The target is a DUF3572 family protein from Ancylobacter.

Target sequence: MLDPRPINRDRAEWIAIAVLGSIAKDPSRLERFLTVTGIAPRAVRVLADDERFLAGVVDYVAEDPALVAIILSELSLHPADLSMAQYALRKPKREEPSSNVVRLPIPPRRVK

Starting minibinder: PSPEEEYELLARIYRELEETRKSPPEELREAVEGIMDVIMRELRYMKLMIRLAERRRRGGGAAQ

Structure prediction before any mutation:
């Protein structure tokens, strides 16, 4: 069974970053995003490298149908692209029972 | 969409944010600048990946 080629992680990260950029083009949407997520404006630069933050961006949009419609139109994406990005970024490396596992460090960025 | 089309779309977003940066509310300015920074890093990454893919097509696909 060789059916490779789902949306890969790189594409999922592109989608998350592009979605974040689309939100930022509208100050009211950006302010609401920061308020809902509890993120200080100056923290964004630091968080934007964090895959968990990027997953949260896609989750935020996916839960608001009006934002989905805007984002899909602006980015020429299909709803399946958002769904795939949501799963690619949010999937736990493993659904292990140990809830206090530390999985850091960010993987080496030879691809990035 | 092709990687070049994805690159151009994200680059357009970057340019639009540059315009917004000239007039956003002051408290949002740092967030906009941080988002622009991450977009620029992604653009640089994408350009590298496009160049690497071109090298694979020329170097790997040309029997040499």
């Amino acid at each position: 069974m060789l059916d490779p080629r789902p949306i890969n992680r790189d594409r999922a990260e592109w989608i998350a970053i592009a979605v974040l950029g689309s939100i930022a083009k509208d100050p009211s949407r950006l302010e609401r995003f920061l308020t809902v997520t509890g993120i200080a404006p100056r923290a964004v630069r630091v968080l934007a490298d964090d895959e968990r933050f990027l997953a949260g961006v896609v989750d935020y949009v996916a839960e608001d149908p009006a934002l989905v419609a805007i984002i899909l139109s602006e980015l020429s994406l299909h709803p399946a692209d958002l769904s795939m990005a949501q799963y690619a970024l949010r999937k736990p490396k493993r659904e292990e029972p140990s809830s206090n596992v530390v999985r850091l460090p960010i993987p080496p960025r030879r691809v990035k | 969409p092709s990687p070049e089309e994805e690159y151009e779309l994200l680059a357009r977003i970057y340019r639009e944010l540059e315009e917004t940066r000239k007039s956003p509310p002051e408290e949002l300015r740092e967030a906009v600048e941080g988002i622009m920074d991450v977009i620029m890093r992604e653009l640089r990454y994408m350009k590298l990946m496009i160049r690497l893919a071109e090298r694979r097509r020329r170097g790997g696909g040309a029997a040499q």

Every structure and binding outcome described here comes from computation, not from experiment.

## Mutant 1

E6H + E27M + L28M ranks worse than the starting design. On binder helix 1, H6 still lies against target W14 but loses the glutamate's backbone hydrogen bond to it and the salt bridge with target R11. On helix 2, M27 removes a like-charge pairing with target E31, and M28 trades target P27 for L30. The lost polar contacts may outweigh that relief.

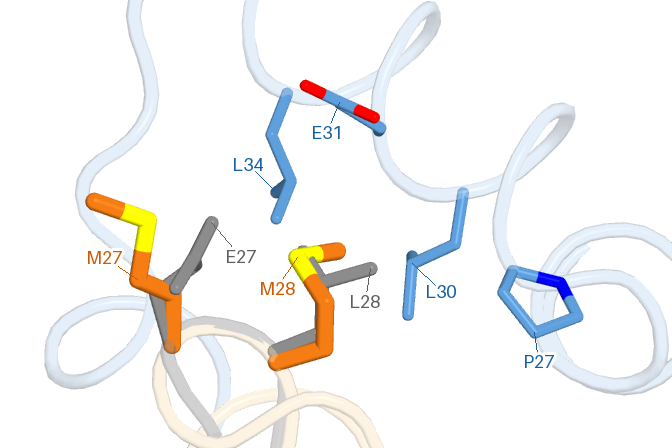
L28M and E27M near target P27, L30, E31 and L34, with old side chains gray, new ones orange and target residues blue. Throughout, dashed lines are the polar contacts of just the one model drawn; the description keeps to bonds found in a majority of the models.

## Mutant 2

L10F + E16A + A31Q is predicted to be strongly deleterious. In the starting binder, L10 touches target A18, E16 pairs with target K25, and A31 sits against target P41 and V44. The mutant cannot be placed reliably on the target, so there are no new contacts to show which change is responsible.

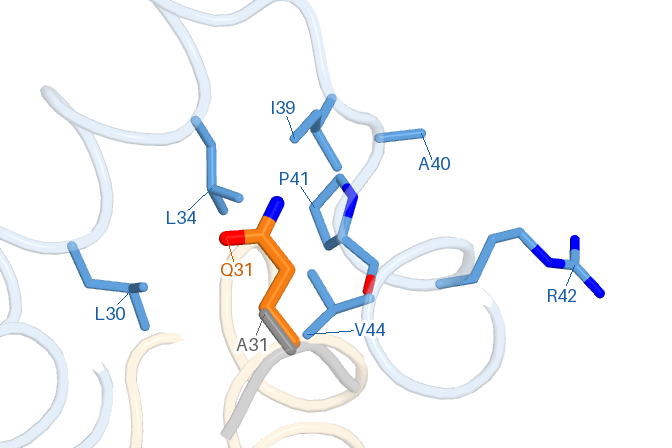
A31Q, overlaid on the earlier design's pose, near target L30, L34, P41 and V44.

## Mutant 3

Predicted affinity is essentially unchanged with L9M + G34A + I39A. Binder M9 covers target W14 and L75 as leucine does. On helix 2, A34 adds a methyl group against target V44 and R45, while A39 trims a side chain that only grazes the target. The starting design stays.

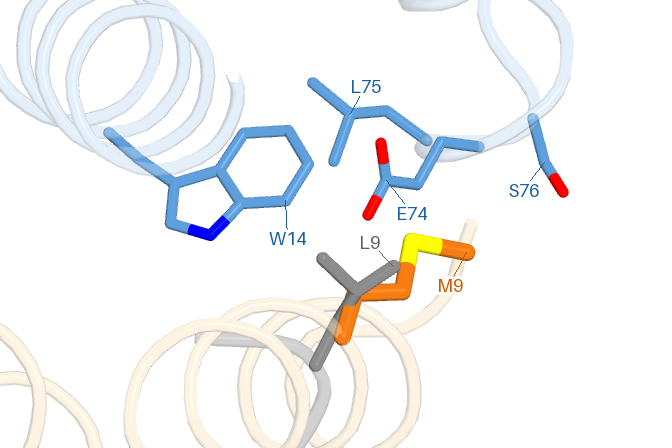
L9M beside target W14, E74, L75 and S76.

## Mutant 4

I39G + M46E is expected to hurt badly. Binder position 46 loses its packing on target W14, the pose shifts, and binder Y45 no longer hydrogen-bonds to target D10. Glycine may loosen helix 2, and glutamate is probably a poor substitute for methionine against an aromatic ring, but the effects cannot be separated.

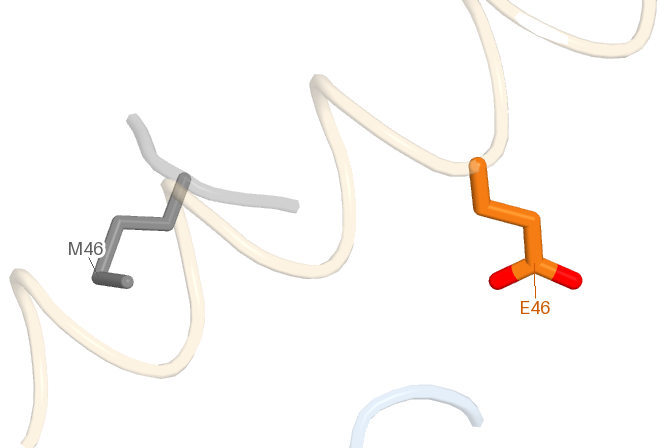
M46E, with the old binder overlaid on the new pose and no target residue near enough to draw.

## Mutant 5

L17D + L28T + R41Y ranks level with the starting design. On binder helix 1, D17 keeps leucine's contacts with target A24 and K25, adds G21 and hydrogen-bonds to the K25 backbone. Binder T28 moves from target P27 and E31 to L30, and Y41 gives up the salt bridge with target D49. Gains and losses may cancel.

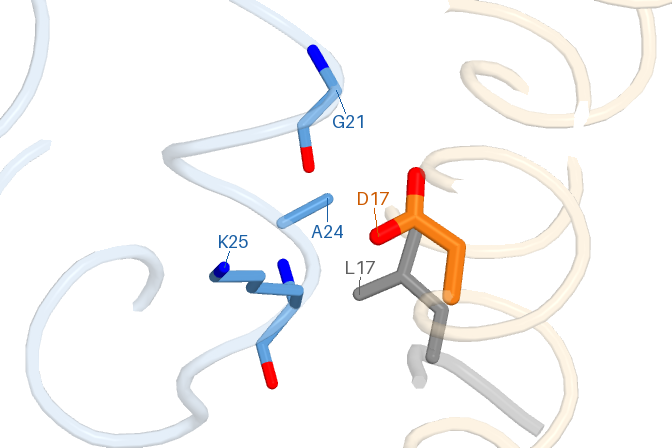
L17D beside target G21, A24 and K25.

## Mutant 6

P25T + E42L is predicted to be neutral. In the binder's loop, T25 loses only a glancing contact with target P27. On helix 2, L42 rests on target W14 and I17 just as glutamate does, while binder Y45 lets go of target D10. A more hydrophobic position 42 brings no evident gain here.

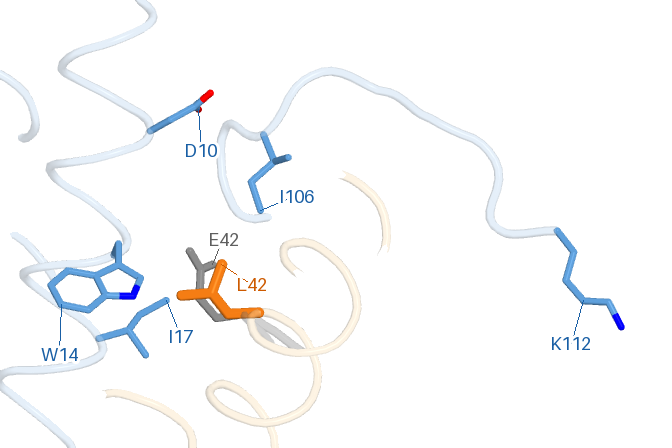
E42L near target D10, W14 and I17.

## Mutant 7

L9I + T20V + E42R ranks better and becomes the best design so far. Binder R42 keeps the packing on target W14 and I17, and adds salt bridges with target D10 and E13 and a hydrogen bond to the D10 backbone. On helix 1, I9 retains leucine's partners and V20 settles against target K25. Replacing a negative charge with a positive one beside two target acids is the likeliest explanation, though E42R is not tested alone.

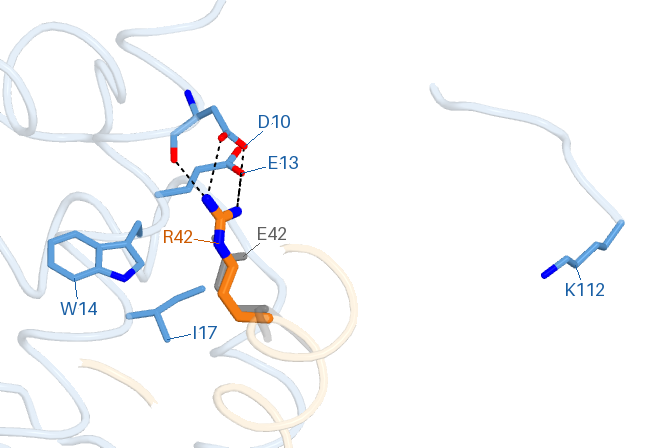
E42R near target D10, E13, W14 and I17.

## Mutant 8

Adding P25Y + L28N + A31F to the new best design leaves predicted affinity about the same. Binder F31 reaches beyond target P41 and V44 to L30, F33, L34 and I39, a hydrophobic patch suited to an aromatic ring. Binder Y25 and N28, however, both lose target P27, which may offset the added packing. These changes are not kept.

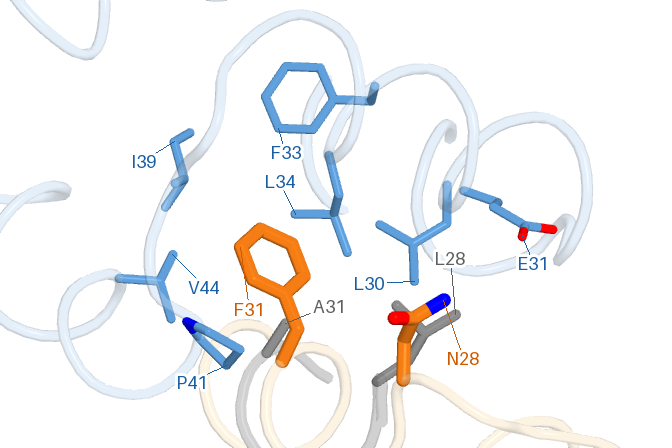
A31F and L28N among target L30, F33, L34, I39, P41 and V44.

## Mutant 9

I9G + E16N is expected neither to help nor to hurt. On binder helix 1, G9 has no side chain to reach target W14 and L75, and N16 loses the salt bridge with target K25. Binder R42 also slips off W14. The contacts do not explain why these losses cost so little.

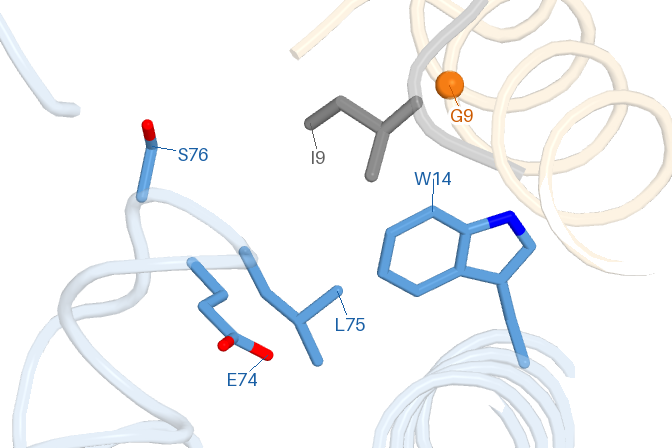
I9G beside target W14, E74, L75 and S76.

## Mutant 10

Predicted affinity is lower for L10F + I39M + M46S. Binder F10 spreads from target A18 onto W14 and I17, and M39 remains marginal. The short S46 no longer reaches W14, and binder R42 loses both W14 and its hydrogen bond to the target D10 backbone. A weaker hold by helix 2 around W14 plausibly outweighs the new ring contacts.

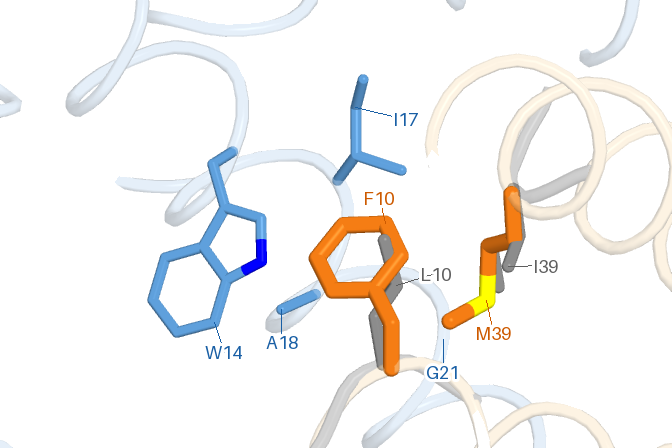
L10F and I39M near target W14, I17, A18 and G21.

## Mutant 11

D37F + R41H ranks alongside the best design so far. Binder helix 2 gives up its salt bridges with target R45 and D49: F37 leans on R45 instead, and H41 finds no lasting partner. These charge pairs appear replaceable, although the ring's packing may partly compensate.

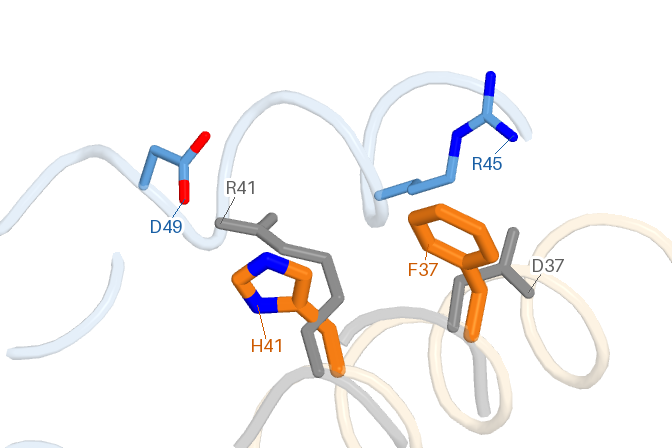
D37F and R41H beside target R45 and D49.

## Mutant 12

E6S + I9E + L10I, all on binder helix 1, is predicted to be neutral. S6 loses the salt bridge with target R11 but keeps the backbone hydrogen bond to target W14. Binder E9 drops target L75, while I10 adds target W14 and I17. This suggests that the lost R11 bridge alone may not account for mutant 1.

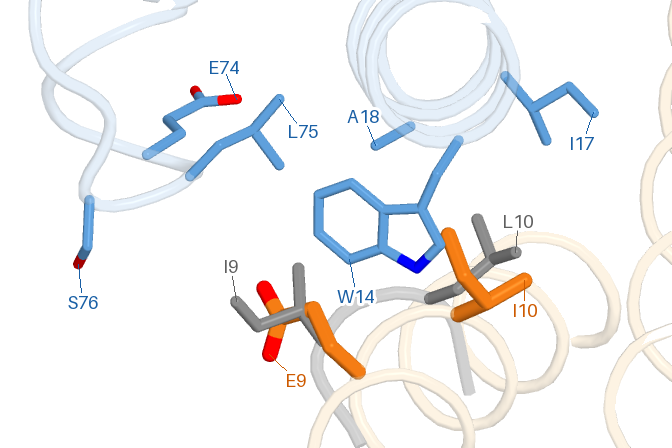
L10I and I9E near target W14, I17, A18 and L75.

## Mutant 13

P1M + P24A is expected to help, and both changes join the best design so far. At the binder's N-terminus, proline only brushes target R11 and S76, whereas the longer, flexible methionine lies against S76. Loop position 24 has no stable target contact before or after. The benefit could come from the new packing or from an indirect effect on the loop.

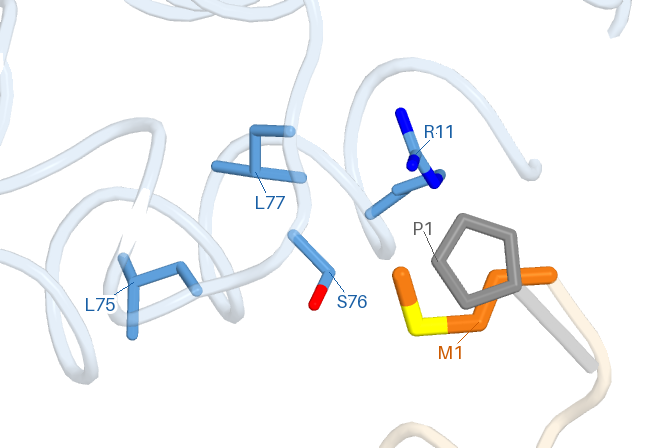
P1M near target R11, L75, S76 and L77.

## Mutant 14

M1F + I9V + R41F ranks worse than that new best design. Binder F1 leaves target S76 for W14, the smaller V9 loses target L75, and F41 cannot form the salt bridge with target D49. Earlier mutants tolerate the latter two losses, so suspicion falls on position 1, though the effects may be cumulative.

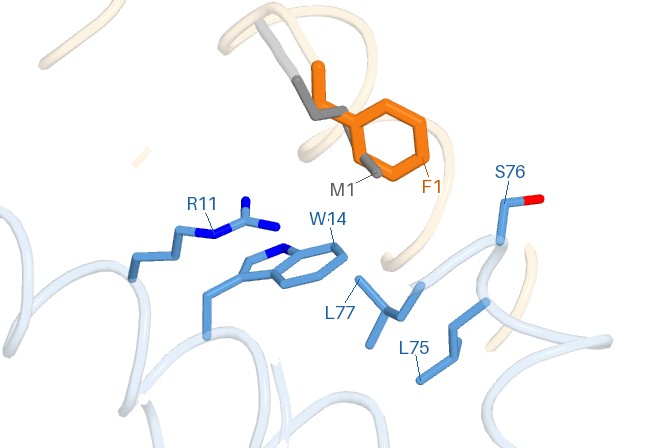
M1F near target R11, W14, L75 and S76.

## Mutant 15

Predicted affinity is far lower with L28S + E30G + R42Q, all on binder helix 2. The changes remove the side chains that meet target P27 and E31 (L28), target R42 (E30), and target D10 and E13 (binder R42). No dependable pose emerges, so lost charge pairing and a helix weakened by glycine remain conjectures.

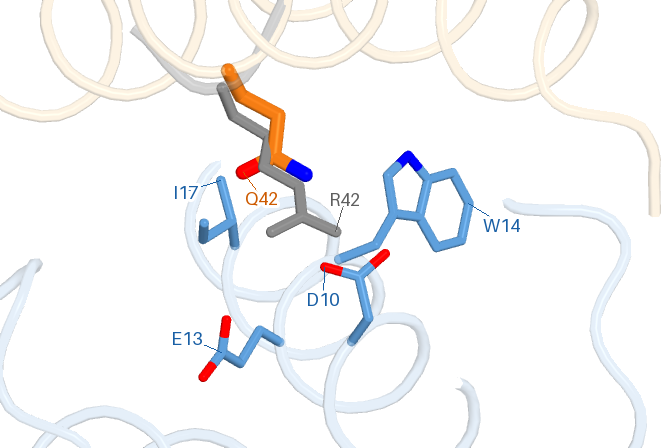
R42Q, overlaid on the earlier design's pose, near target D10, E13, W14 and I17.

## Mutant 16

V38Y + M46W ranks far worse. Both enlarged helix 2 residues keep their partners: Y38 touches target I17 and A48 and adds D49, and W46 stays on target W14. Between them, binder R42 loses its salt bridge and hydrogen bond to target D10, along with its packing on W14. Bulky rings a helical turn to either side may crowd the arginine out of place.

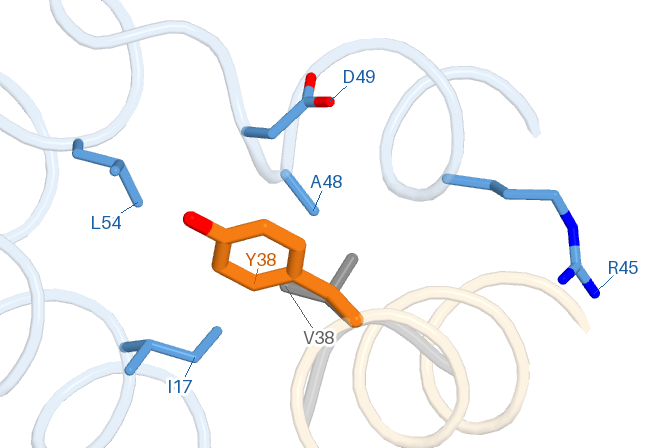
V38Y near target I17, R45, A48 and D49.

## Mutant 17

R12K + I35L is predicted to make little difference and is not kept. On binder helix 1, K12 remains near the like-charged target K25 and loses arginine's hydrogen bond to the target E74 backbone. On helix 2, L35 keeps target L20 but loses A24 and V44, and binder V38 shifts from target I17 to R45. Conserved charge and hydrophobicity may be enough despite the altered fit.

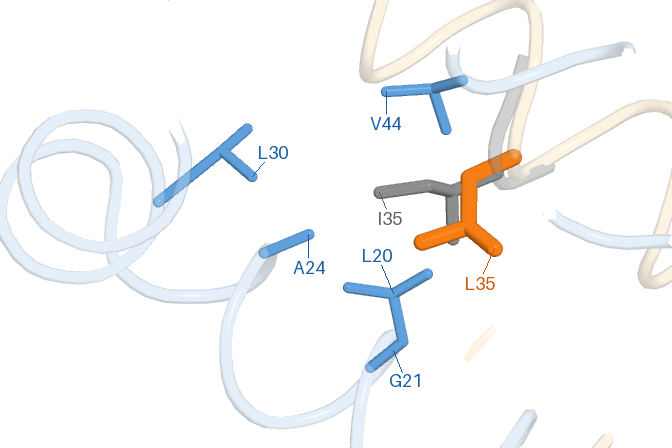
I35L among target L20, A24, L30 and V44.

## The resulting design

The best design overall is mutant 13, which differs from the start by P1M + L9I + T20V + P24A + E42R. Its predicted affinity is higher than the starting design's, and its interface is modelled with confidence.

Final sequence: MSPEEEYEILARIYRELEEVRKSAPEELREAVEGIMDVIMRRLRYMKLMIRLAERRRRGGGAAQ

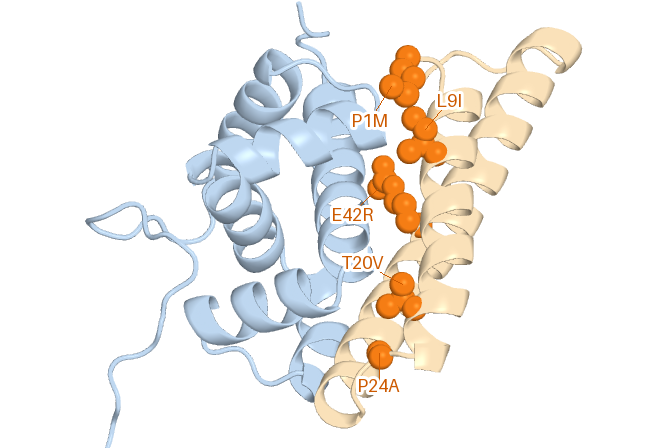
The whole final complex, with the target pale blue, the binder pale orange and side chains that differ from the start as orange spheres.

## What the target wants

The predictions favor a binder whose two helices cover target W14, I17, A18, L20, A24 and V44 with moderately sized hydrophobic side chains, here L10, I13, I35, V38 and M46. They also favor arginine at binder position 42, where its stem can lie on target W14 and I17 while its charge meets D10 and E13. Binder V20 against target K25 and M1 against target S76 are worth keeping too. Because changes always come in groups, these preferences are inferences.

Binder positions 9, 16, 17, 37 and 41 look permissive, and position 31 has room for phenylalanine, though without a net gain. The predictions argue against flanking binder R42 with two large aromatics, placing phenylalanine at position 1 or 10, or introducing glycine into helix 2. Every mutant that replaces binder M46 also ranks worse, so methionine remains the best-supported choice at that edge of target W14.